Reading a nanobody interface, one mutation at a time

The target is an HMA domain-containing protein from Terriglobus, possibly a single domain of it: MTTVDVLYHFEIAPSERSVLAIARIREVYGIRRVTLDERAKTIGLEYDATRLAEPAVRQLVRRAGVMLVDPPSPEEPLEIDDPAVAQA

The starting binder is a nanobody, numbered sequentially along its chain, as is the target: QVKLEESGGGLVQAGGSLRLSCAASGRTSSIYLMGWFRQTPGKERELVAAIFWRSGNTHYADSVKGRFTISRDNAKSTVYLQMNSLKPEDTAVYYCAALLSRGGSEYWGPGTQVTVSS

Predicted structure:
Amino acid sequence: MTTVDVLYHFEIAPSERSVLAIARIREVYGIRRVTLDERAKTIGLEYDATRLAEPAVRQLVRRAGVMLVDPPSPEEPLEIDDPAVAQA
Amino acid sequence: QVKLEESGGGLVQAGGSLRLSCAASGRTSSIYLMGWFRQTPGKERELVAAIFWRSGNTHYADSVKGRFTISRDNAKSTVYLQMNSLKPEDTAVYYCAALLSRGGSEYWGPGTQVTVSS
Repeated sequence: MTTVDVLYHFEIAPSERSVLAIARIREVYGIRRVTLDERAKTIGLEYDATRLAEPAVRQLVRRAGVMLVDPPSPEEPLEIDDPAVAQA
Repeated sequence: QVKLEESGGGLVQAGGSLRLSCAASGRTSSIYLMGWFRQTPGKERELVAAIFWRSGNTHYADSVKGRFTISRDNAKSTVYLQMNSLKPEDTAVYYCAALLSRGGSEYWGPGTQVTVSS
């Protein structure tokens, strides 16, 4: 069992339609968790890497209508875990 | 932080009705979307119904349209799922979920079992 966390960034808040599509990503085989953070402008996903590759996960997010941007500068990219939870 | 408490599950005969409730407590002012997922063993969670807190717009899975109704009571920070014309295939653990516009968090209730006997 191989679980991977990824964090994607967006600038424009998702519409209600896109938020519904994001909620339904949780139905996809291999997706474990989806976390939308509008304050941080991020969407985090935890998935089973034996079932899904990262490009497929990224495409699920894009198909939901999330306007993804390049990740922040690599001087300190976020870790895969939820930032608030991971440091407890 | 938000805590979700579910109630209303149980055993019912096919054709019967149940009403699920989910009360949110804590920092509920940031609630954006609340709703219900259900899960049977060996399957992924399925979104059943959702309601947007401010707009009141609702969404239903195709399998429950016309039979289930989601509603809210903003004063109590509570969402309800009225389940009518229940079928054995509706048998599942039903989870209340809340998505917030802040804090990067989704919150889940512990789940309530709904069992529909034929």

Every structure and binding effect described here is computed, and none is measured.

The first variant carries H59R in the binder's CDR2 loop, where histidine rests against L20 on a target helix. Does H59R make this nanobody a better binder? No, it is predicted to be a worse one. The variant cannot be placed on the target with confidence, so its contacts are unknown. A long, charged arginine may be a poor partner for leucine, especially with the target's R24 nearby. The starting sequence remains the working design.

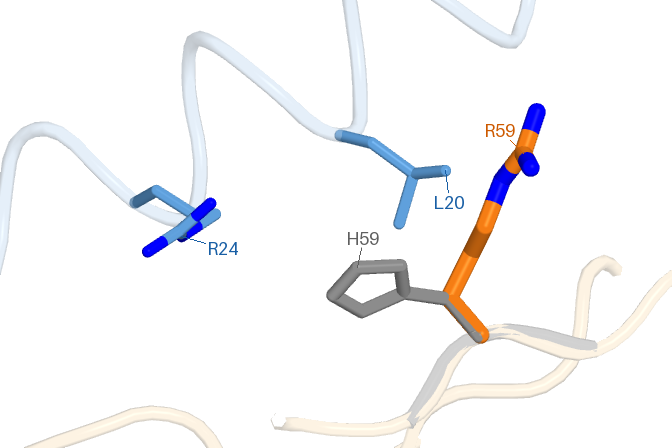
H59R near the target's L20 and R24, with the variant laid onto the earlier design's pose, the old side chain gray, the new one orange and target residues blue. Throughout, dashed lines are the polar contacts of just the one model drawn; the description keeps to bonds found in a majority of the models.

In the binder's CDR3 loop, E106 forms a salt bridge with the target's R26. Is E106D, which keeps the charge on a shorter side chain, likely to strengthen binding? Yes, the predicted gain is large, and this variant becomes the working design. In this model D106 only grazes the target's R33, but contacts appear elsewhere: the binder's Y32 meets target residues L36 and E38, and its L33 meets L20. The shorter acid may let the binder settle into a better overall fit.

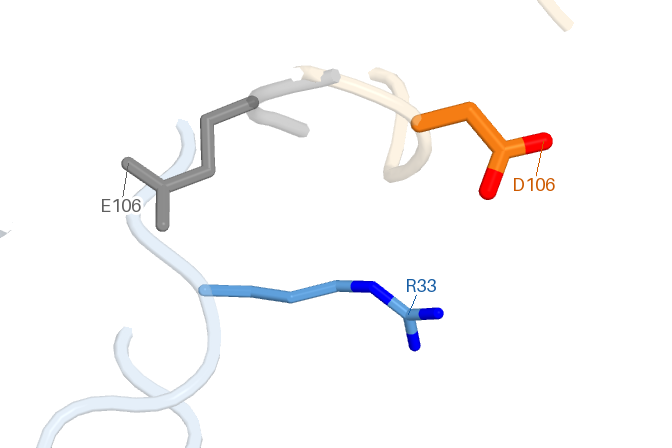
E106D beside the target's R33, with the old binder laid onto the new pose.

Also in CDR3, the binder's S101 shares a backbone-to-backbone hydrogen bond with E38 in a target loop. What does S101Y do to the binder's predicted affinity? It lowers it. Tyrosine keeps the hydrogen bond and also leans against E38, so no lost contact explains the drop. Perhaps a bulky, uncharged ring is poor company for an acid that prefers water or a positive partner. S101 stays.

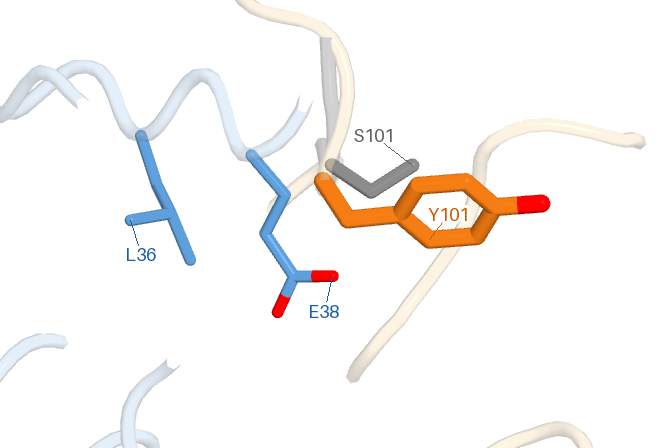
S101Y with the target's L36 and E38.

The binder's S55, in CDR2, hydrogen-bonds to E16 on a target helix. Does S55H impair binding? Yes, binding is predicted to suffer. Histidine still bonds to E16, but the binder's neighbouring N57 no longer does. The larger ring probably disturbs an arrangement in which small polar side chains share the same acid, and the working design keeps its serine.

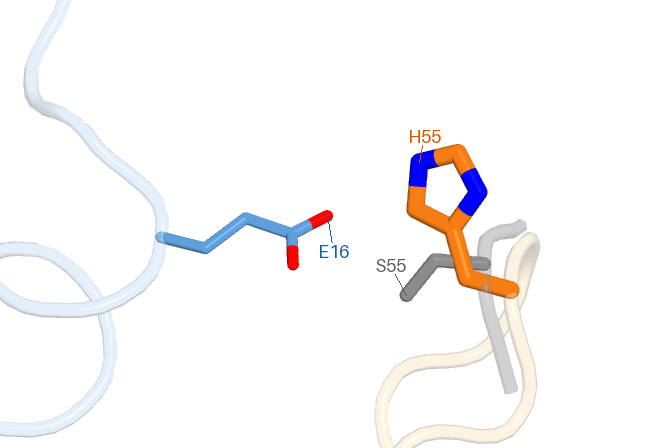
S55H at the target's E16.

That neighbour, N57, offers its own hydrogen bond to the target's E16. Does N57Y make for a better binder? No, the prediction is a far worse one, and the mutation is dropped. No reliable bound arrangement emerges, which leaves the cause uncertain. Tyrosine may be too long to reproduce asparagine's bond, but this result cannot show that the bond is essential.

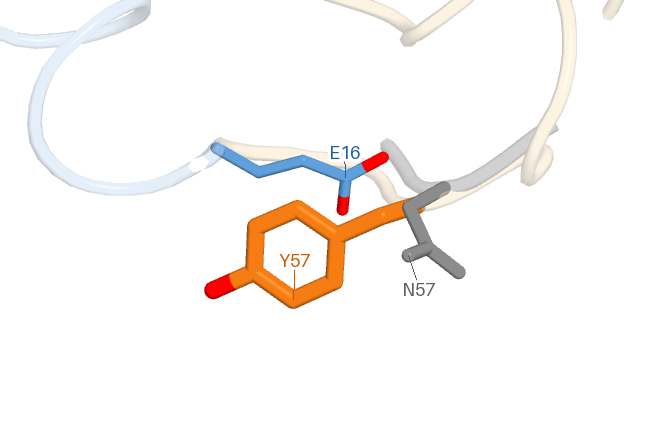
N57Y near the target's E16.

Back in CDR3, S101I replaces the serine whose backbone bonds to the target's E38. Is it likely to strengthen binding? No, it is predicted to weaken it greatly. Isoleucine touches E38, but the backbone bond disappears. The binder's L33 also leaves the target's L20, while its D106 gains contact with R26. A nonpolar side chain that branches close to the backbone may both strain the loop and suit the acid poorly. Serine is retained.

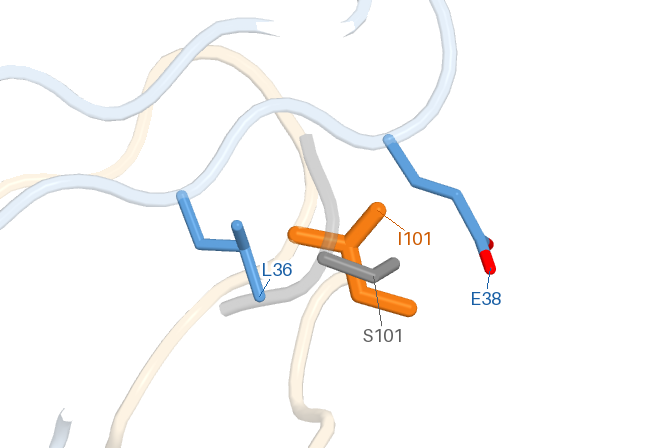
S101I with the target's L36 and E38.

The binder's L100, also in CDR3, makes only glancing contact with L36 on a target strand. What does L100I do to affinity? It lowers it sharply in the prediction, so leucine stays. Isoleucine brushes L36 just as lightly, and the contacts do not explain the loss. Moving the branch nearer the backbone may alter the shape of the loop.

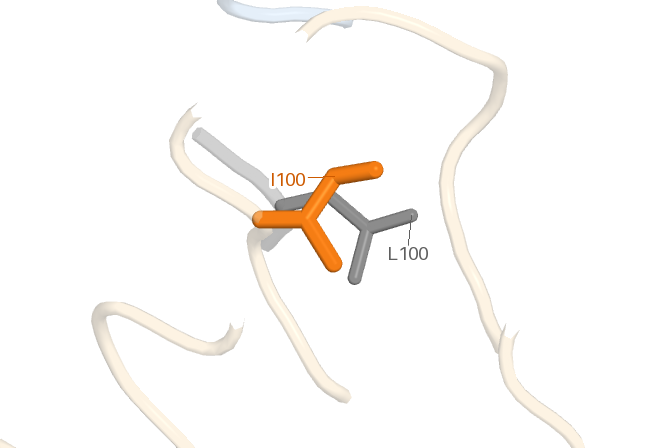
L100I, with no target residue close enough to be drawn.

In CDR2, the binder's F52 lies against the target's E16 and V19. Does F52H impair binding? Yes, modelled binding is weaker. Histidine stays against E16 but loses V19. The smaller, more polar ring probably covers this hydrophobic spot on the helix less well than phenylalanine, which remains in the working design.

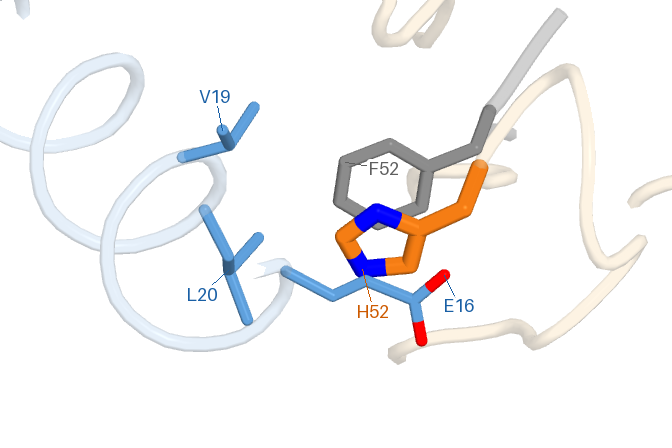
F52H with the target's E16, V19 and L20.

G104, in the binder's CDR3, just brushes T35 on a target strand. Does adding a methyl group with G104A make a better binder? No, a much worse one is predicted. Alanine's contact with T35 is equally faint. The binder's D106 gains contact with the target's R26, but its R45 loses a hydrogen bond to the backbone of that same arginine. Glycine can adopt backbone angles that alanine resists, and the loop may depend on them. G104 is kept.

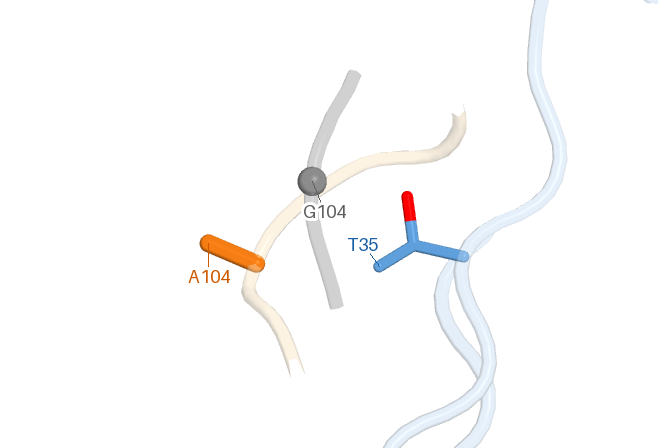
G104A beside the target's T35.

The next variant carries S101R, again at the CDR3 serine that bonds through its backbone to the target's E38. Is S101R likely to strengthen binding? Yes, predicted binding improves, and this variant, now carrying E106D and S101R, becomes the working design. Arginine preserves the backbone bond, lies along E38 and forms a salt bridge with it. Tyrosine and isoleucine also touched E38 without benefit, so the complementary charge is the likely difference.

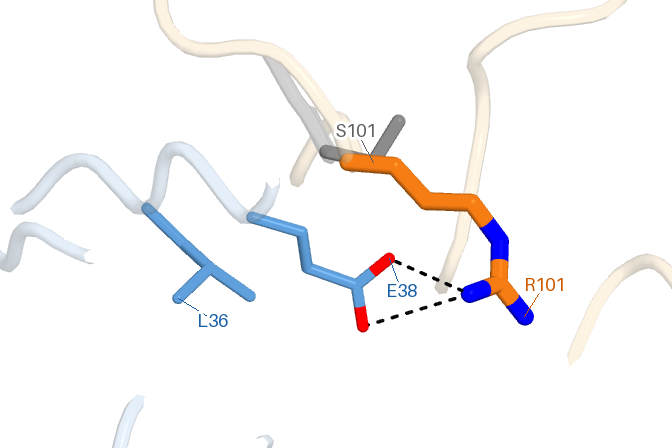
S101R with the target's L36 and E38.

The binder's L99, in CDR3, sits against the target's L36. What does L99V do to predicted affinity? It reduces it. Valine keeps L36 and even adds contact with the target's A23, so the contacts alone do not account for the result. A shorter side chain may fill the hydrophobic space between helix and strand less snugly. The working design keeps L99.

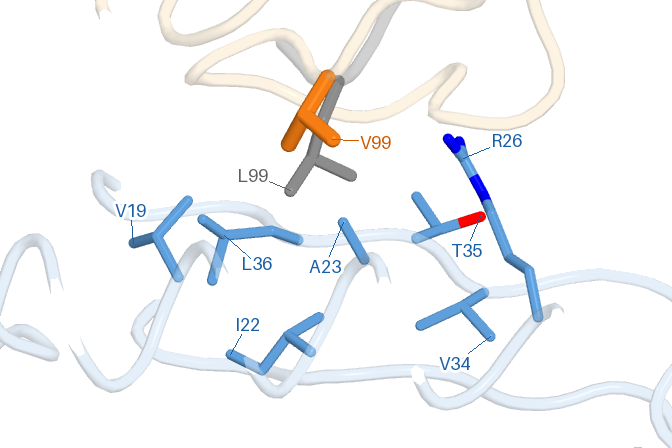
L99V among the target's V19, I22, A23, R26, V34, T35 and L36.

The binder's R101 now holds the target's E38 through a backbone bond, side-chain packing and a salt bridge. Does R101L impair binding? Yes, severely, according to the prediction. Leucine keeps the backbone bond and the packing but cannot form the salt bridge. The binder's Y32, L33 and R102 also lose their contacts with the target's L36, L20 and R39, respectively. This supports the idea that the charge matters, perhaps by steadying the surrounding interface, and R101 stays.

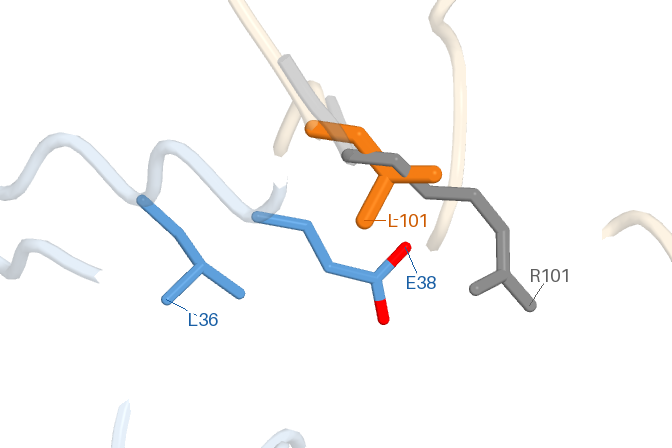
R101L with the target's L36 and E38.

N57Y is now tried on the working design that carries R101, again replacing the CDR2 asparagine that hydrogen-bonds to the target's E16. Does it make this nanobody a better binder? No, predicted binding is about the same, and the mutation is not carried forward. Tyrosine gives up the bond and only skims E16. The mutation that was so costly before is tolerated here, possibly because the added salt bridge at E38 makes the binder less dependent on CDR2.

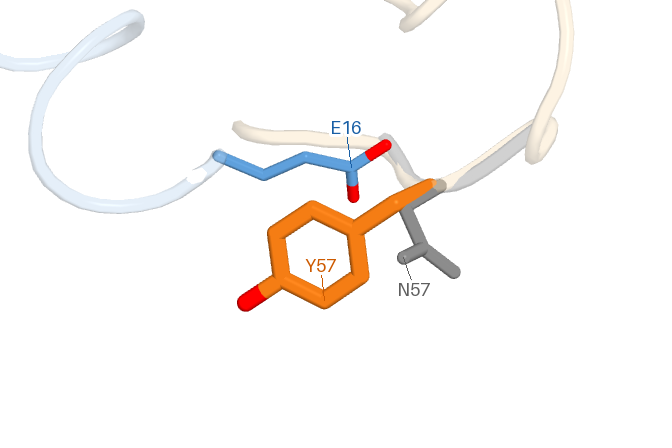
N57Y in the design carrying R101, near the target's E16.

In the current model, the binder's D106 forms a salt bridge with the target's R26, touches R33 and hydrogen-bonds to the backbone of V34. Is D106Y likely to strengthen binding? No, it is expected to weaken it greatly, so aspartate stays. Tyrosine instead bonds to the backbone of the target's V19 and lies against I22, A23 and V34. The binder's R45 gains contact with E27, but its Y32, F37 and E44 lose the target's L36, R26 and Y29, respectively. The ring seems to shift the binder, and its new packing apparently cannot replace a short acid beside the target's arginines.

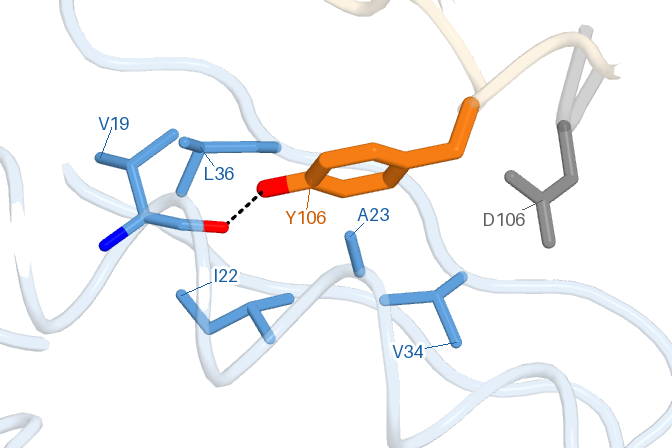
D106Y near the target's V19, I22, A23, V34 and L36, with the old binder laid onto the new pose.

The binder's R102, in CDR3, rests against the target's R39, bringing like charges close together. What does R102P do to affinity? The computed affinity falls steeply. Proline makes only faint contact with target residues L36 through R39. The binder's R101 loses its backbone bond to E38, and its Y32 and L33 lose L36 and L20. Proline's rigid ring probably distorts the loop, outweighing any relief from repulsion. R102 is kept.

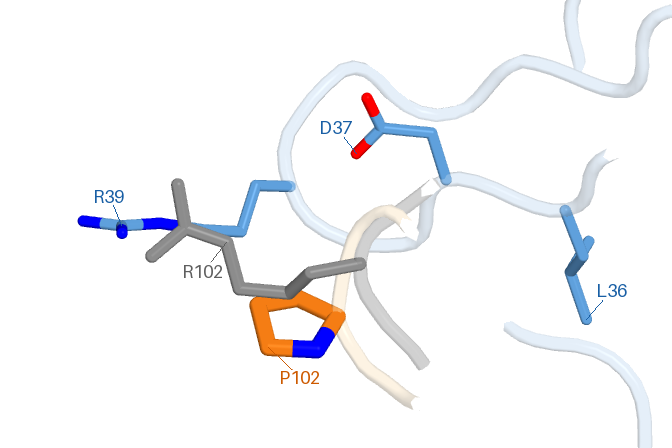
R102P with the target's L36, D37 and R39.

In the binder's CDR1 loop, Y32 lies against the target's V19 and L36. Does Y32W impair binding? Yes, predicted binding declines, and tyrosine stays. Tryptophan keeps those contacts and reaches the target's P14 and E38, while the binder's L99 gains A23. However, the binder's R101 no longer lies snugly along E38, which suggests that the larger ring crowds a useful pairing.

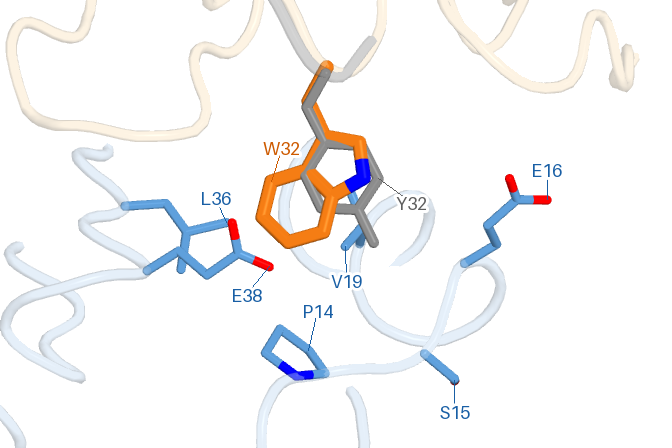
Y32W with the target's P14, S15, E16, V19, L36 and E38.

The best design overall carries E106D and S101R. Its interface is modelled with confidence, and it is predicted to bind far better than the starting nanobody.

Its sequence is: QVKLEESGGGLVQAGGSLRLSCAASGRTSSIYLMGWFRQTPGKERELVAAIFWRSGNTHYADSVKGRFTISRDNAKSTVYLQMNSLKPEDTAVYYCAALLRRGGSDYWGPGTQVTVSS

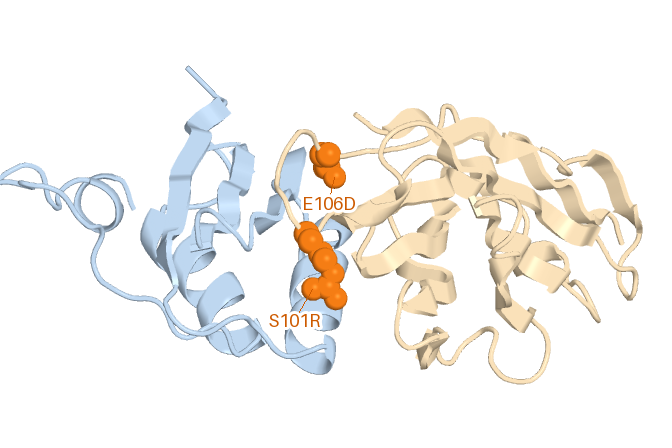
The final complex, with the target pale blue, the binder pale orange and the side chains changed by E106D and S101R shown as orange spheres.

For this target, the predictions favor well-placed charges in CDR3. Binder position 106 does best with a short acid facing the target's R26 and R33, and position 101 with an arginine that pairs with E38 while keeping its backbone bond. The loop also bonds to the target's L36 through the backbone of G103, and its shape appears to matter: leucine is favored at binder positions 99 and 100, glycine at 104, and arginine over proline at 102.

The target's hydrophobic V19, L20 and L36 are covered by the binder's Y32, L33, F52, H59 and L99. Here the predictions prefer tyrosine to a larger ring at 32, phenylalanine to a more polar ring at 52, and histidine to arginine at 59. The target's E16 suits the binder's small polar S55 and N57, although the need for N57 depends on the rest of the design. The binder's framework residues F37, E44, L47 and W108 meet the target's surface from R24 to Y29, but no variant tests them.

The predictions argue against uncharged bulk at binder positions 101 and 106, and against proline or branching near the backbone at the CDR3 positions tried. They also caution against adding contacts for their own sake, since several variants touch more of the target yet are predicted to bind less well.